Side-chain swaps in a nanobody designed against a Bosea excisionase family DNA binding protein

Target, an excisionase family DNA binding protein from Bosea: MSVKPKTSSANDGRLAYSPEEAARITGVSRAFLYLEMQRGKLTSIKIGRRRLIRRSDLLAWVGEADHAA

Starting nanobody, numbered sequentially along the chain: QVQLQESGGGLVQAGGSLTLSCAVSGLTFSTSTLGWFRQAPGKEREFVAAIAPDPRYTYYTDSVKGRFTISRDNAKNTVFLQMNSLKPEDTAVYYCAAVRILLVSEVHEAERYRYWGQGTQVTVSS

All structures and outcomes were computed, and none was measured by experiment.

(1) V104K replaced a CDR3 valine that packed against target I25 and T26 and shared a backbone hydrogen bond with I25. The mutant's predicted affinity was about that of the starting design, which remained the current lead. The pose shifted and lysine lay near the like-charged target R24, but the hydrogen bond, which needs no particular side chain, survived.

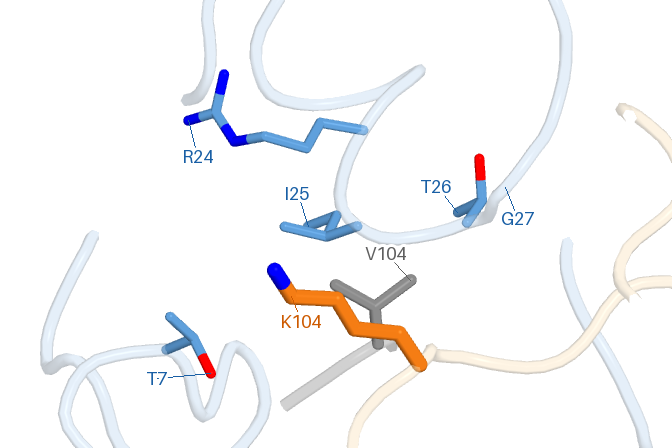
V104K near target R24, I25 and T26, with the old side chain gray, the new one orange and target residues blue. Only one of the repeated predictions is pictured each time, with dashes for its possible hydrogen bonds; some don't hold up in repeat predictions, and the text doesn't count them.

(2) S105D changed a CDR3 serine that grazed target A10. The mutant performed like the current lead in the predictions and was not kept. Aspartate rested against target S8, and contacts appeared with target M1 and V3, without evident benefit.

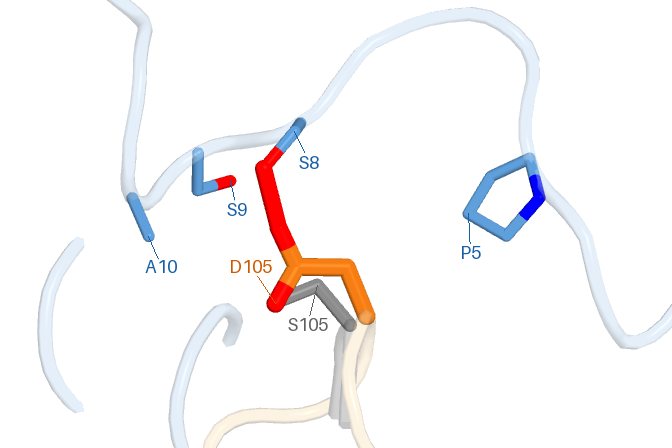
S105D near target S8, S9 and A10, with the old binder laid onto the new pose.

(3) P53Y removed a CDR2 proline that lay against target V28. The swap was predicted to impair binding. No reliable pose emerged; tyrosine may have been too bulky, or the loop may have needed proline's rigidity.

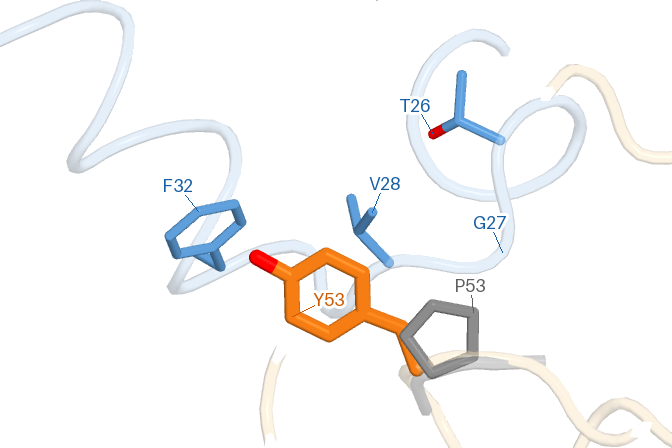
P53Y near target G27, V28 and F32.

(4) Y57D and L102R altered a CDR2 tyrosine packed against target G27 and a CDR3 leucine that brushed target I25, T26 and V62. In this binder, the pair reduced predicted binding. The complex could not be modelled with confidence. Both swaps introduced charge beside largely nonpolar surface, and either could have been responsible.

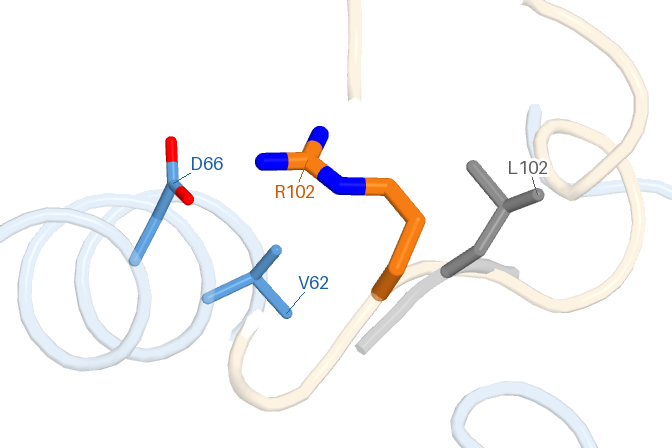
L102R near target V62 and D66.

(5) P53N and L102K replaced the proline on target V28 and the leucine at the edge of target I25, T26 and V62. Following these swaps, the modelled complex showed impaired binding. Its pose was uncertain. Losing proline, placing a charge at 102, or both could explain this.

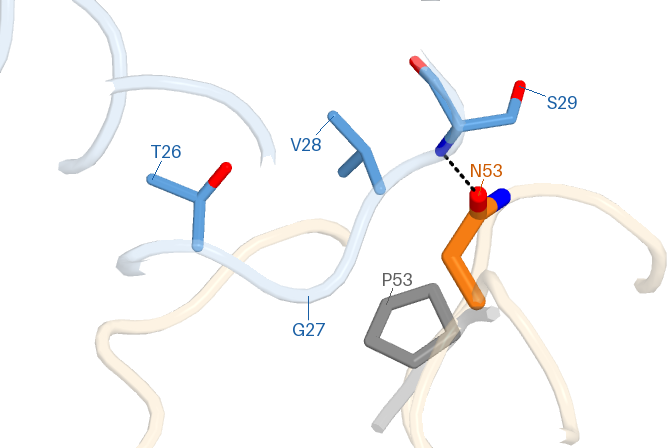
P53N near target G27, V28 and S29.

(6) D54H and E109Q changed a CDR2 aspartate, which touched target V28 and hydrogen-bonded to G27 backbone to backbone, and a CDR3 glutamate that skimmed target K6. Predicted affinity was roughly maintained, and the lead stood. In a shifted pose, histidine kept both contacts and reached target S29, while glutamine made no lasting contact. Neither acid appeared essential.

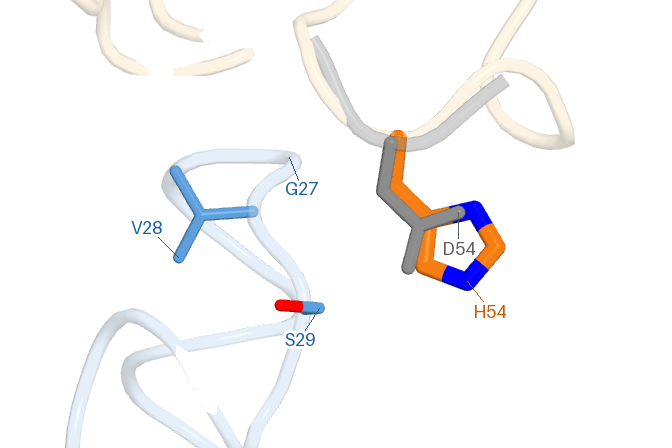
D54H near target G27, V28 and S29.

(7) L102I exchanged the leucine that brushed target I25, T26 and V62 for its isomer. The mutant outperformed the current lead in the predictions and took its place. Isoleucine touched the same residues just as lightly, and binder I101 lost contact with target V28. The contacts did not explain the gain, though branching nearer the backbone may have steadied the loop.

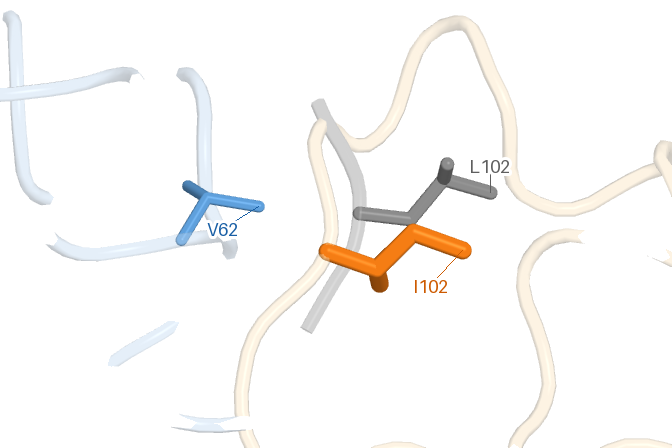
L102I near target V62.

(8) I101Y replaced a CDR3 isoleucine nestled among target T26, F32, W61, V62 and A65. The swap was predicted to impair binding severely. Tyrosine hydrogen-bonded to target E36 but lost T26 and A65, and binder E106 no longer packed on target S9. This mostly hydrophobic site probably suited a smaller, aliphatic side chain.

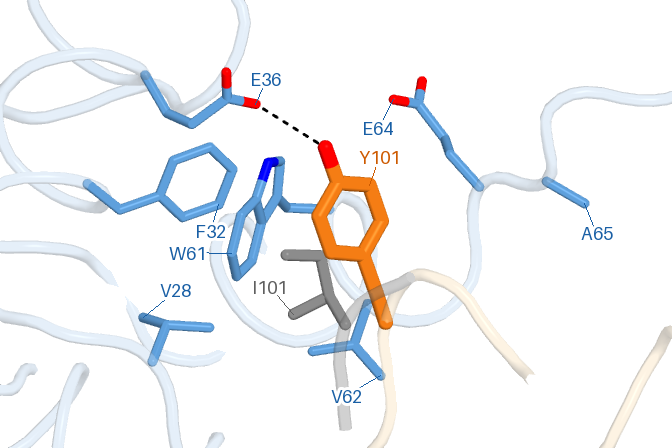
I101Y near target F32, E36, W61 and V62.

(9) P53K and Y59T altered CDR2, where the proline now lay against target G27 and V28 and the tyrosine grazed target V3. Together they sharply reduced predicted binding. No dependable pose was found, as with the earlier mutants lacking P53, although Y59T may have contributed.

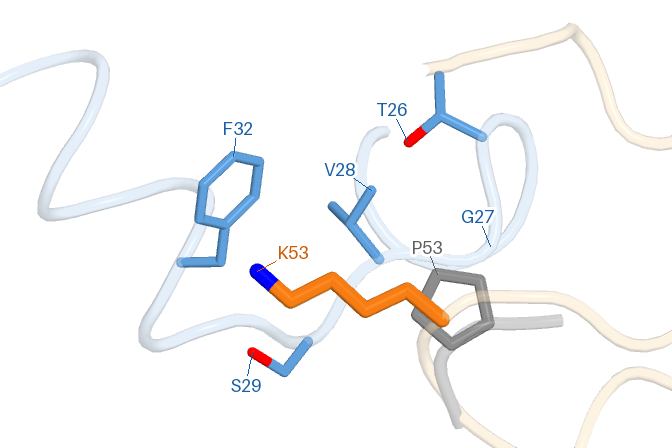
P53K near target G27, V28 and F32.

(10) L103G and S105D replaced a CDR3 leucine packed against target V62 and the serine, which now hydrogen-bonded to the backbone of target S9. The modelled complex showed greatly impaired binding, and its arrangement was unresolved. Because S105D alone had been tolerated, albeit in the starting design, suspicion fell on glycine, which removes a hydrophobic side chain and loosens the backbone.

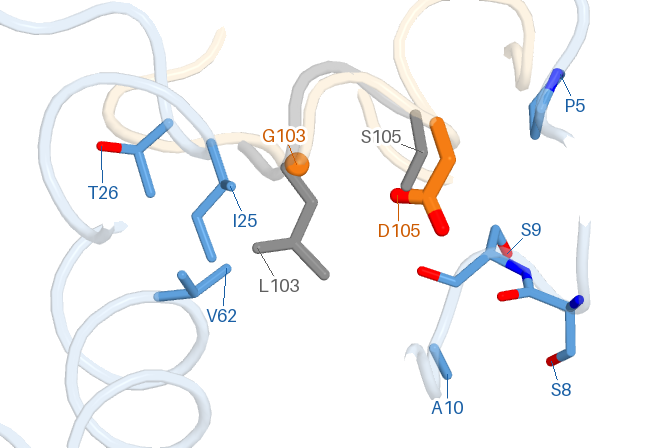
L103G and S105D near target S9, A10, I25 and V62, with the mutant laid onto the earlier design's pose.

(11) V104W enlarged the valine on target I25 and T26. Predicted affinity was about the same, so the swap was not retained. Tryptophan kept the backbone bond to target I25 but packed instead on P5 and hydrogen-bonded to the backbone of V3. Binder T58 and Y59 also engaged this N-terminal stretch, which again brought no evident advantage.

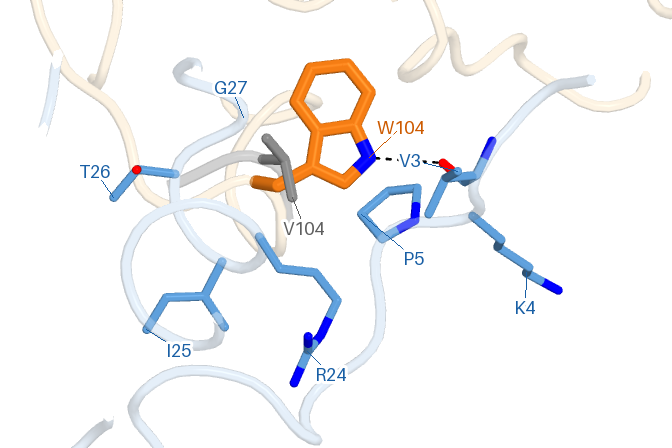
V104W near target V3, P5 and I25.

(12) R114Y replaced a CDR3 arginine that leaned on target D66 and hydrogen-bonded to its backbone. The mutant's computed performance resembled that of the current lead, which was kept. Tyrosine found no steady partner and the pose shifted, suggesting that the arginine's contacts were dispensable.

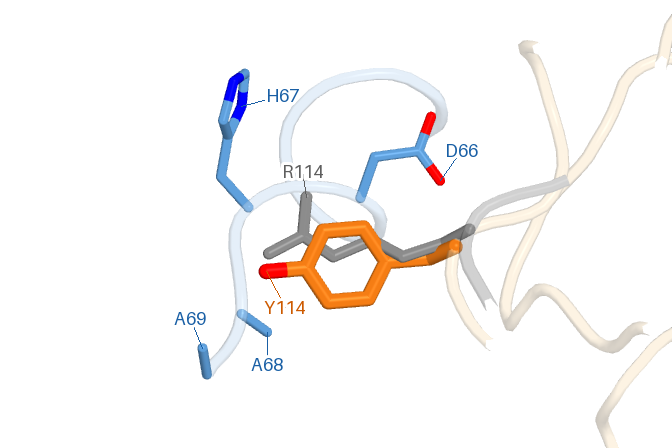
R114Y near target D66, H67 and A68.

(13) V107P changed a CDR3 valine that had no persistent contact with the target. The swap was predicted to weaken binding greatly. The binder could not be placed reliably. Lost contacts offered no explanation, but proline restricts the backbone and may have distorted the loop.

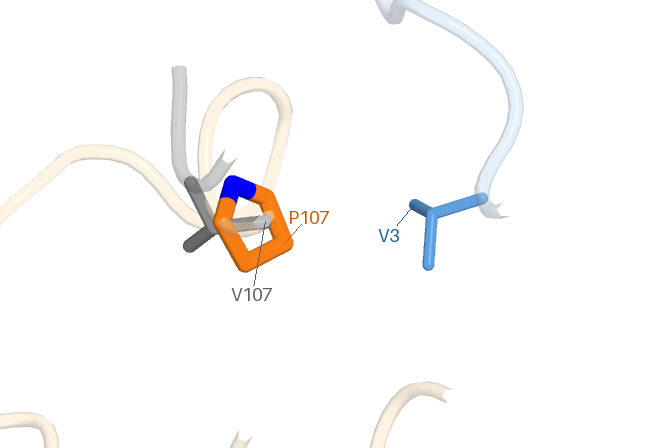
V107P with target V3.

(14) T31V and D54L replaced a CDR1 threonine on target F32 and the aspartate whose backbone bonded to target G27. The pair reduced predicted binding. Both contacts persisted, and leucine added packing on target V28 and S29. However, binder R100 left target A65 and approached the like-charged K41, while binder E106 lost packing on target S9. These indirect changes may have outweighed the added contact; neither swap was tested alone.

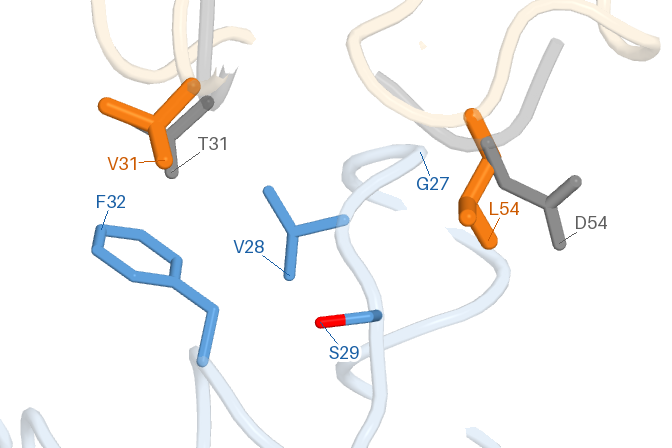
T31V and D54L near target G27, V28, S29 and F32.

(15) Y59M and E106P changed the tyrosine that grazed target V3 and a CDR3 glutamate that packed against and hydrogen-bonded to target S9. Afterwards the modelled complex showed far poorer binding, with no trustworthy pose. Proline may have strained CDR3, as suspected at 107, but Y59M could not be ruled out.

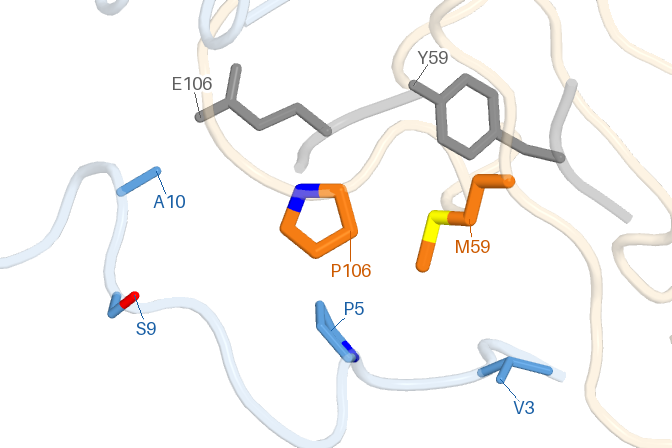
Y59M and E106P near target V3, P5, S9 and A10.

(16) I101L replaced the isoleucine among target T26, F32, W61, V62 and A65. Predicted affinity increased, and the mutant, which also carried L102I, became the current lead. Leucine kept only target W61, V62 and A65, and binder E106 lost its packing on target S9, so that loss need not be harmful. Leucine's shape probably fitted this helical surface better despite the narrower contact.

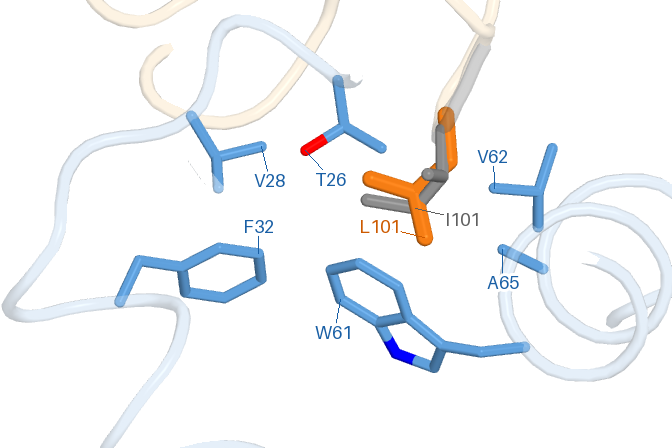
I101L near target W61, V62 and A65.

(17) L103F and V104L enlarged the leucine, now resting on target L59, and the valine on target I25 and T26. The mutant outperformed the current lead in the predictions and replaced it. Phenylalanine spread across target A10, I25, T26, L58, L59 and V62, while leucine kept valine's contacts and added target G27. Fuller hydrophobic packing was the likely cause, although the swaps were not separated.

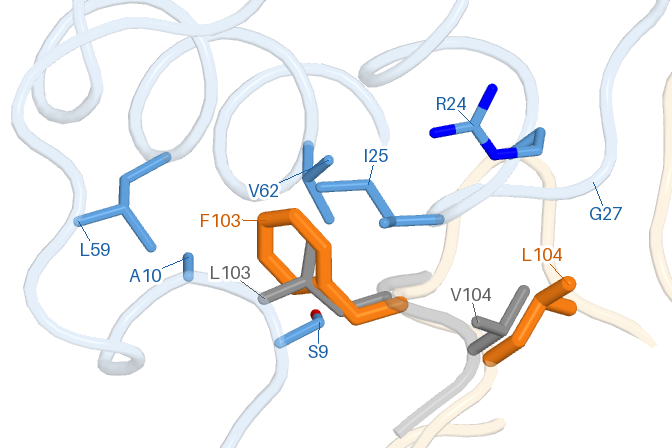
L103F and V104L near target A10, I25, G27, L59 and V62.

The best design carried I101L, L102I, L103F and V104L. It had a confidently modelled interface and was predicted to bind far better than the starting nanobody.

Final sequence: QVQLQESGGGLVQAGGSLTLSCAVSGLTFSTSTLGWFRQAPGKEREFVAAIAPDPRYTYYTDSVKGRFTISRDNAKNTVFLQMNSLKPEDTAVYYCAAVRLIFLSEVHEAERYRYWGQGTQVTVSS

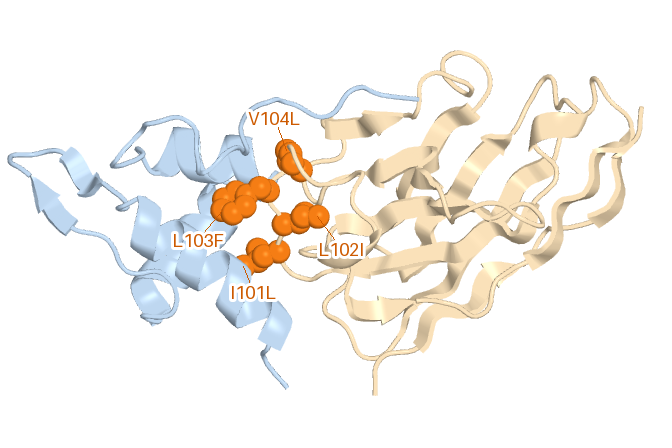
The whole final complex, with the target pale blue, the binder pale orange and side chains differing from the start as orange spheres.

Overall, the predictions favored a hydrophobic CDR3 segment laid against the target's helices. Binder position 101 preferred leucine against target W61, V62 and A65, and 102 preferred isoleucine despite little direct contact. Phenylalanine at 103, spanning target I25, L58, L59 and V62, was favored together with leucine at 104, a tolerant position whose backbone bonded to target I25. In CDR2, the predictions favored keeping P53 against target G27 and V28, beside the backbone bond from binder 54 to G27.

They argued against tyrosine at 101, proline at 107 and replacement of P53. Charge at 57 or 102, glycine at 103, proline at 106 and the T31V/D54L pair were also disfavored, though the individual swaps were never isolated. Extra contacts with the target's N-terminus brought no predicted gain.